Scientist: The surface this nanobody covers is a mostly helical face of a DUF3077 domain-containing protein from an unclassified Pseudomonas, with hydrophobic patches among charged residues.

The target: MKKLVPDPPPTSIPQPEIPGFSLINPPSTEQCEALVHALTLTVQQTYSVLLDSDPGPQRDAMAINIRLLSRMVSALADHSDLPI

The starting binder: DVQLVESGGGLVQPGGSLRLSCAASGRRFIIFFTGWFRQAPGKAREFVVAISLNGITRDAVSLEGRFTISRDNAKNTVYLQINSLRPEDTAVYYCASLTFVGLDVSEFEDEVDYWGQGTLVTVSS

Here is the predicted structure of the unmutated complex.
Amino acid sequence: MKKLVPDPPPTSIPQPEIPGFSLINPPSTEQCEALVHALTLTVQQTYSVLLDSDPGPQRDAMAINIRLLSRMVSALADHSDLPI
Amino acid sequence: DVQLVESGGGLVQPGGSLRLSCAASGRRFIIFFTGWFRQAPGKAREFVVAISLNGITRDAVSLEGRFTISRDNAKNTVYLQINSLRPEDTAVYYCASLTFVGLDVSEFEDEVDYWGQGTLVTVSS
């Protein structure tokens, strides 16, 4: 008989501040830094999950998201004074 | 823009080892994936290995574990250790930054954002 174990509590992922911005009110350098930090963490953790995932639309969506977020990080890092 | 500079290539004997380095520099950027490709004379360029920013590695199955990639994030440098060198390993080795290293190796070259200049490894028979 297979013993059912409850899901562990979700691992607490830091909840970074995600500032709002627009073409008229572009993000400040400080907001860019916050966005770069949040997106970098997201890319790293999503990639780990992707590699453990079965084939299917959810894995495909993660791959698309990683590509998109990686390009956003590059653009934001280039726009700000963030160190490498 | 990012510059990738390889070093460590040279002439070696079969059974020997080499360590290649790839130093990244340039404007403010984050490189999520760094990898190595190689191109033997008269052949298509092929994927060798890659490493993610947090250390997850991907390698080509045909390399039989002879190639080990590592990174030093403080120096923005990625290393490729090549052991048990064979004459068929003779190639120009290119460092590359990639947007994504997915599950289909045939797509990896299309994901390259920046290429290094290449460093020649010659394994004498």
């Amino acid at each position: 008989m297979k013993k059912l174990v409850p899901d562990p509590p979700p691992t607490s992922i830091p909840q970074p501040e995600i500032p709002g911005f627009s073409l008229i009110n572009p993000p400040s350098t400080e907001q860019c830094e916050a966005l770069v930090h949040a997106l970098t963490l997201t890319v790293q953790q999503t990639y780990s999950v992707l590699l453990d995932s079965d084939p299917g639309p959810q894995r495909d969506a993660m791959a698309i998201n990683i590509r998109l977020l990686s390009r956003m990080v590059s653009a934001l890092a280039d726009h700000s004074d963030l160190p490498i | 823009d990012v510059q990738l500079v390889e070093s460590g290539g040279g002439l070696v004997q079969p059974g020997g080892s080499l360590r290649l380095s790839c130093a990244a520099s340039g404007r403010r950027f984050i490189i999520f994936f760094t990898g190595w490709f190689r191109q033997a004379p008269g052949k298509a360029r092929e994927f060798v290995v890659a490493i993610s920013l947090n250390g997850i590695t991907r390698d080509a199955v045909s390399l039989e574990g002879r190639f080990t990639i590592s990174r030093d994030n403080a120096k923005n440098t990625v290393y490729l250790q090549i052991n048990s060198l064979r004459p068929e390993d003779t190639a120009v080795y290119y460092c590359a930054s990639l947007t994504f290293v997915g599950l289909d190796v045939s797509e990896f070259e299309d994901e390259v954002d920046y290429w290094g200049q290449g460093t020649l490894v010659t394994v004498s028979s």

Colleague: All structures and outcomes here are computed, with nothing measured. Numbering runs sequentially along each chain, without an antibody scheme. Substitutions are in the binder, and carry forward only when their trial beats the current lead.

Scientist: What does F32->W/F100->L do to affinity?

Colleague: It lowers predicted affinity. In CDR1, W32 keeps phenylalanine's contacts with target T40, V43, S70 and V73, adding a hydrogen bond to S70. In CDR3, F100 spans target Y47, L50, A63, I66 and R67, while leucine reaches only I66. That shrinkage may matter, though neither substitution is isolated.

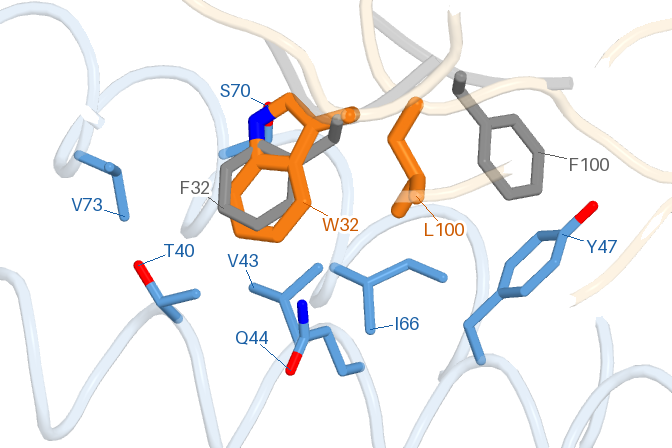
F32->W/F100->L near target V43, Y47, I66 and S70, with old side chains gray, new ones orange and target residues blue. These views use one predicted model apiece and draw its polar contacts as dashes; the text follows the consensus of the predictions, so the two can differ.

Scientist: Would V101->G give a stronger or weaker binder?

Colleague: Weaker, as modelled. V101 hydrogen-bonds through its backbone to target Y47. Glycine keeps that backbone but may loosen CDR3; the variant has no reliable placement to check.

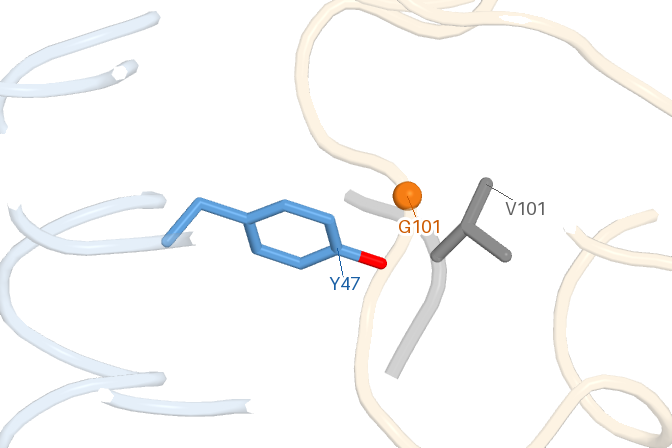
V101->G beside target Y47.

Scientist: How is binding affected by F33->Y/N54->I?

Colleague: Very negatively, in the prediction. Originally F33 rests against target Y47, and N54, in CDR2, against target Q44. One gains a hydroxyl and the other loses its amide, but the resulting arrangement is uncertain.

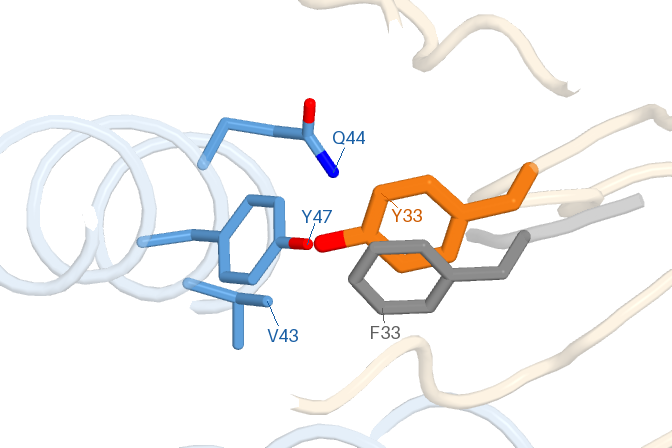
F33->Y near target V43, Q44 and Y47.

Scientist: Does F33->L/N54->Y cost us anything?

Colleague: Yes, a great deal of predicted binding, with no dependable pose. Leucine removes the aromatic ring beside target Y47, while tyrosine adds bulk by Q44. Either could be responsible.

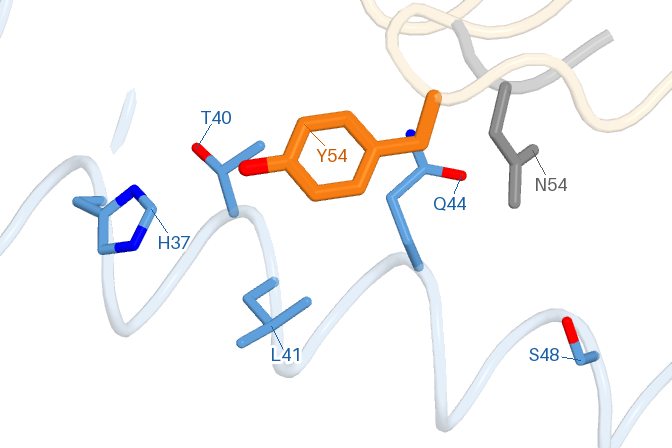
N54->Y near target T40, L41 and Q44.

Scientist: Does F32->T make this a better binder?

Colleague: No, a worse one, computationally. Threonine only grazes target T40, apparently too short to cover the patch phenylalanine fills. Neighbouring I30 also loses target V73, and other CDR1 contacts slip.

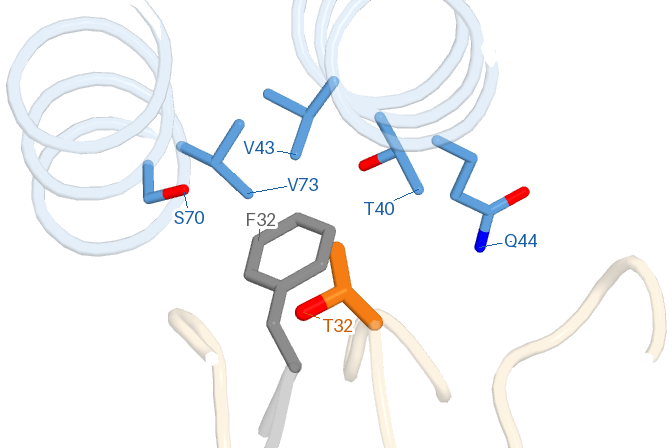
F32->T near target T40, V43, S70 and V73.

Scientist: Does F32->W/E111->A reduce the hold on the target?

Colleague: Yes, the predicted hold is reduced. Alanine cannot make the salt bridge from CDR3's E111 to target R67, but position 32 grows too, and the docking is too uncertain to separate them.

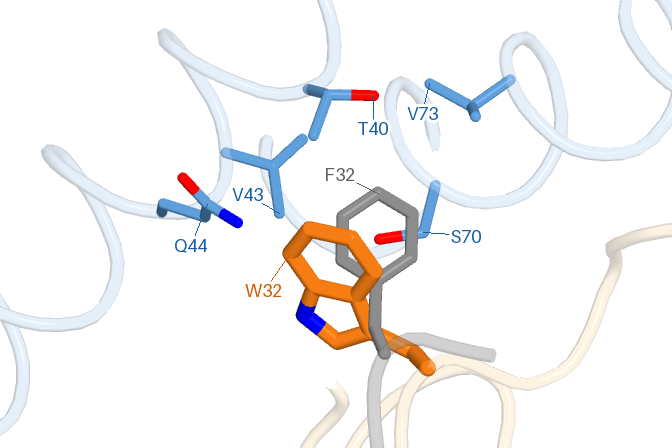
F32->W near target T40, V43, S70 and V73.

Scientist: What does V101->S do to affinity?

Colleague: It lowers computed affinity, leaving the pose unresolved. As with glycine, the backbone could still bond to target Y47, so valine's branched side chain perhaps helps shape the loop.

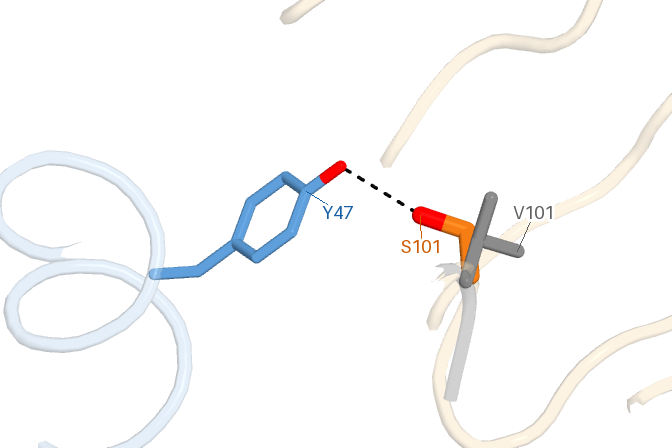
V101->S beside target Y47.

Scientist: Is the binder stronger or weaker with F32->R/N54->A?

Colleague: Much weaker, by prediction, with no trustworthy placement. Arginine brings charge to the greasy patch around target V43 and V73, plausibly a mismatch, while alanine removes the amide beside Q44.

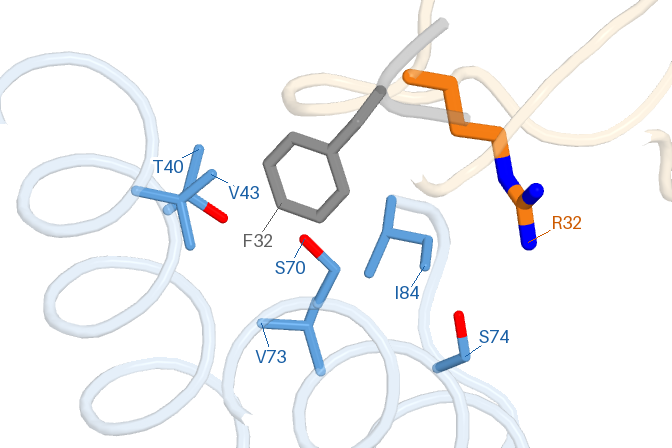
F32->R near target T40, V43, S70 and V73.

Scientist: How does L53->D affect binding?

Colleague: Negatively, as modelled. L53, in CDR2, only brushes target T40 and Q44, and the variant's position is unclear, so contacts don't explain this.

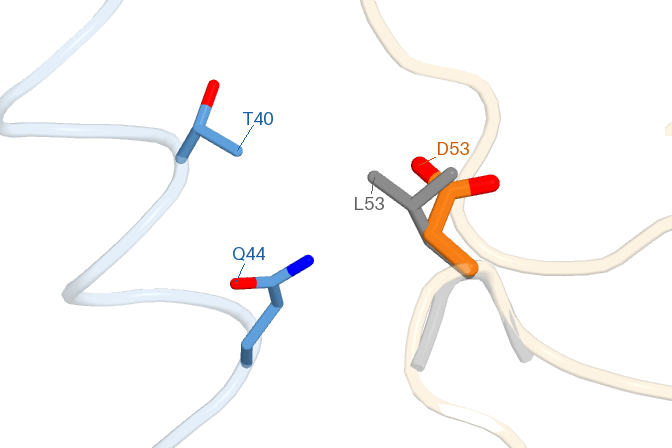
L53->D near target T40 and Q44, with the variant laid onto the earlier design's pose.

Scientist: Is there a cost to T99->P/F100->R?

Colleague: Yes, a large predicted loss, without a settled pose. T99 lies against target R67 and R71. Proline may distort CDR3 there, while arginine replaces F100's ring with a positive charge near those target arginines.

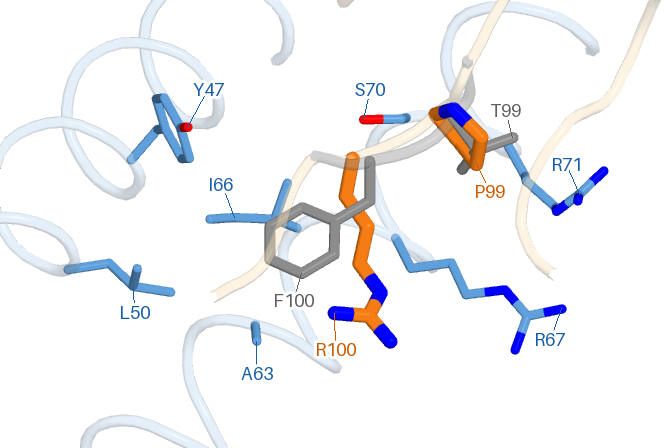
T99->P/F100->R near target Y47, I66, R67 and R71.

Scientist: Does R27->K/R58->Y improve the binder?

Colleague: No, it is predicted to be far worse. CDR1's R27 forms a salt bridge with target D78, and CDR2's R58 hydrogen-bonds to target Y47. Lysine keeps the charge and tyrosine can hydrogen-bond, but no credible pose shows what changes.

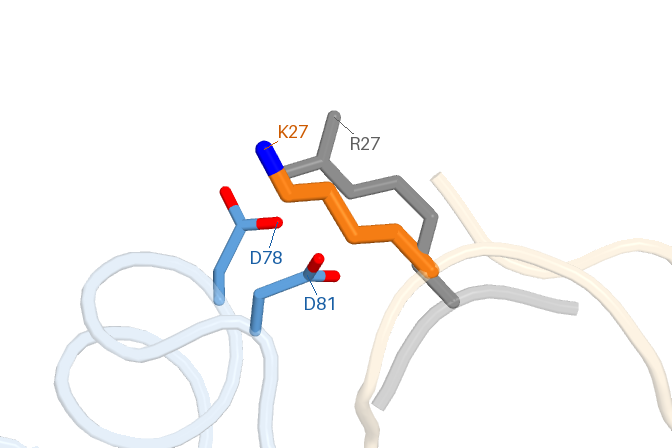
R27->K near target D78 and D81.

Scientist: Does R28->T/L103->V loosen the hold?

Colleague: Yes, the modelled hold loosens. R28 pairs with target D81 and hydrogen-bonds to the backbone of D81 and L82, while L103, in CDR3, meets target L50 and R59. Both replacements may fall short, though their placement is uncertain.

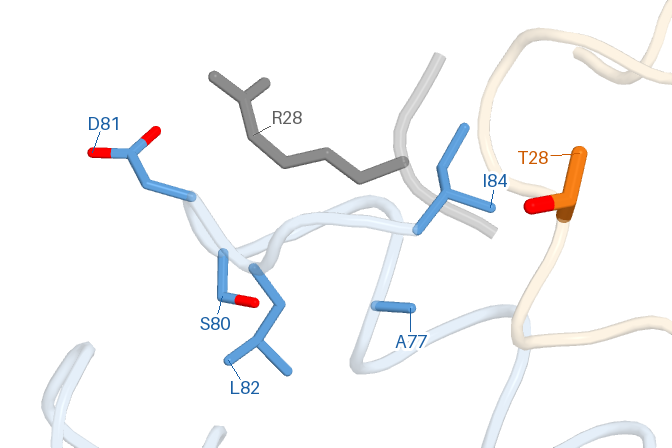
R28->T near target D81 and L82, with the variant laid onto the earlier design's pose.

Scientist: What does N54->W do to affinity?

Colleague: It raises predicted affinity, and this becomes the current lead. Asparagine touches only target Q44; tryptophan lies across V43, Q44 and Y47 and hydrogen-bonds to Q44. Its broad ring with a polar NH seems suited to this mixed surface. Earlier replacements here all came with second substitutions, so they cannot be judged alone.

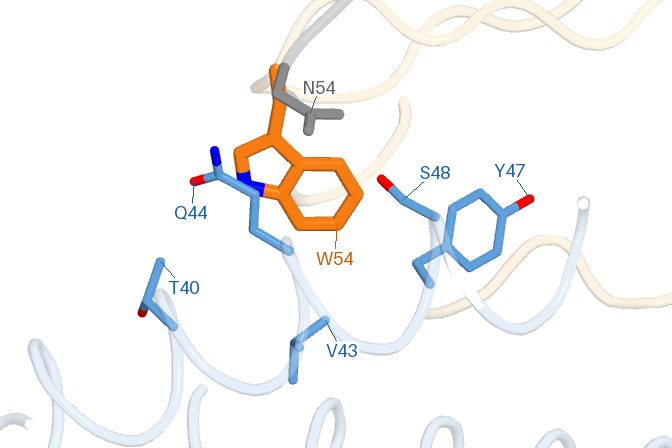
N54->W near target V43, Q44 and Y47.

Scientist: Would F32->W/I56->E make it stronger or weaker?

Colleague: Much weaker, in the prediction, so the current lead stays. W32 covers the same target residues as phenylalanine. In CDR2, I56 touches target Y47 and S48, whereas glutamate keeps only Y47. Binder R58 also loses target L51, and T99 loses S70 and R71.

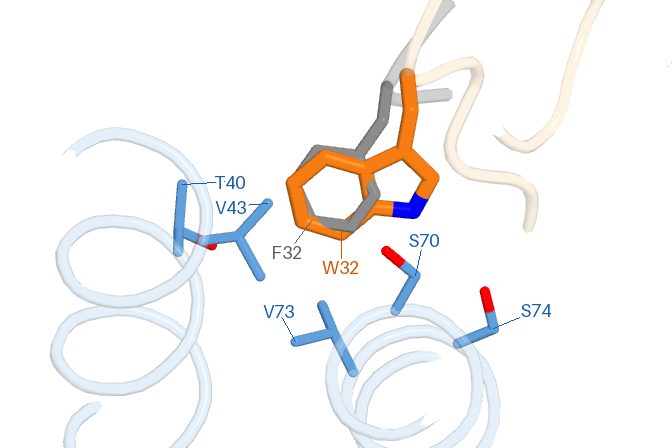
F32->W near target T40, V43, S70 and V73.

Scientist: How is binding affected by R27->V/F32->L?

Colleague: Negatively, as computed. Valine gives up R27's salt bridge, now with target D81, and merely skims D78. Leucine keeps target V43 and S70 but misses T40 and V73. Gains elsewhere apparently don't compensate.

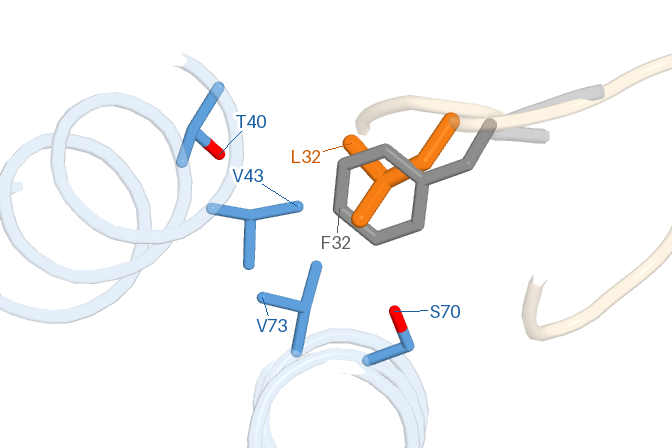
F32->L near target T40, V43, S70 and V73.

Scientist: Does I56->E/L103->F cost any binding?

Colleague: No, it gains predicted binding and becomes the current lead, retaining W54. E56 trades target S48 for L51 and keeps Y47. F103 keeps target L50 and R59 and trades A63 for L51, plausibly a good setting for a flat hydrophobic ring. Binder F33 gains target I66, while R58 loses its hydrogen bond to Y47. Neither substitution earns sole credit, but E56 is evidently tolerable in this pairing.

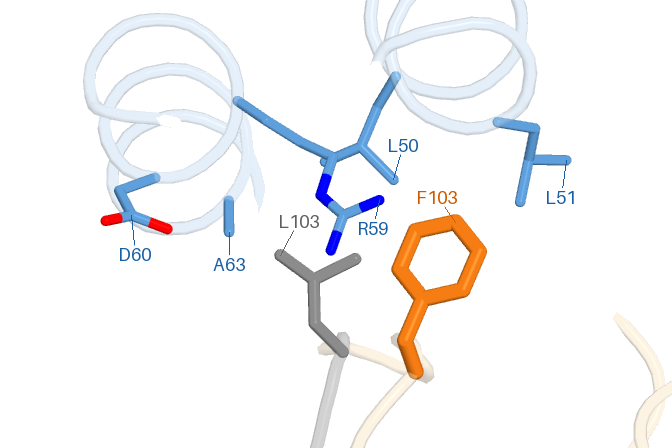
L103->F near target L50, L51, R59 and A63.

Scientist: Does T99->W/E111->D make it a better binder?

Colleague: Yes, by prediction, and both carry forward. W99 keeps threonine's backbone hydrogen bond to target S70 and its contact with R71, adding packing against S70 and S74. D111 preserves the salt bridge to target R67, although binder D113 loses one to R71. Wider coverage may explain the gain, but the substitutions aren't separated.

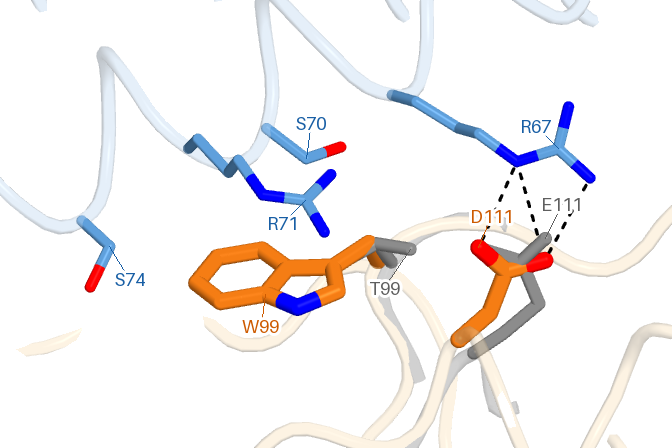
T99->W/E111->D near target R67, S70, R71 and S74.

Scientist: Which design is best overall?

Colleague: The one carrying N54->W/I56->E/T99->W/L103->F/E111->D, predicted to bind far better than the start, with a confidently modelled interface.

Its sequence: DVQLVESGGGLVQPGGSLRLSCAASGRRFIIFFTGWFRQAPGKAREFVVAISLWGETRDAVSLEGRFTISRDNAKNTVYLQINSLRPEDTAVYYCASLWFVGFDVSEFEDDVDYWGQGTLVTVSS

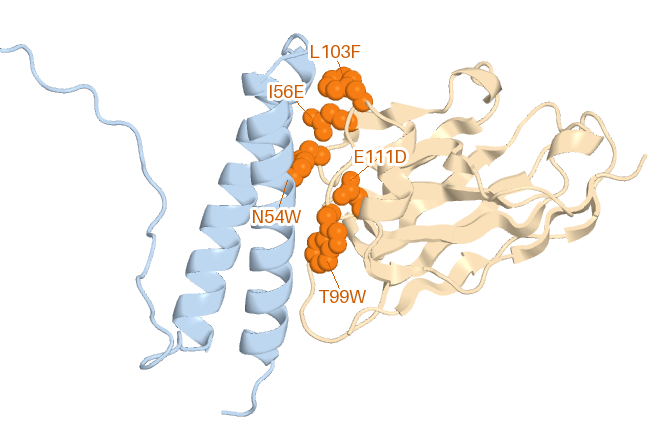
The whole final complex, with the target pale blue, the binder pale orange and side chains that differ from the start as orange spheres.

Scientist: What does this target want from a binder?

Colleague: The predictions favor aromatic coverage of its helices: binder F32 over target T40, V43, S70 and V73, F33 and F100 against Y47 and I66, and W54 at V43 and Q44. The favored pairings add W99 along target S70, R71 and S74, and F103 by L50 and L51. Around those, they favor complementary charges: binder R27 and R28 near target D81, and acidic residues at 107 and 111 facing target R67.

They disfavor threonine at binder position 32, glycine or serine at 101, and aspartate at 53. Replacing F33 or F100, or putting tryptophan, leucine or arginine at 32, also looks risky, though that evidence comes only from paired substitutions.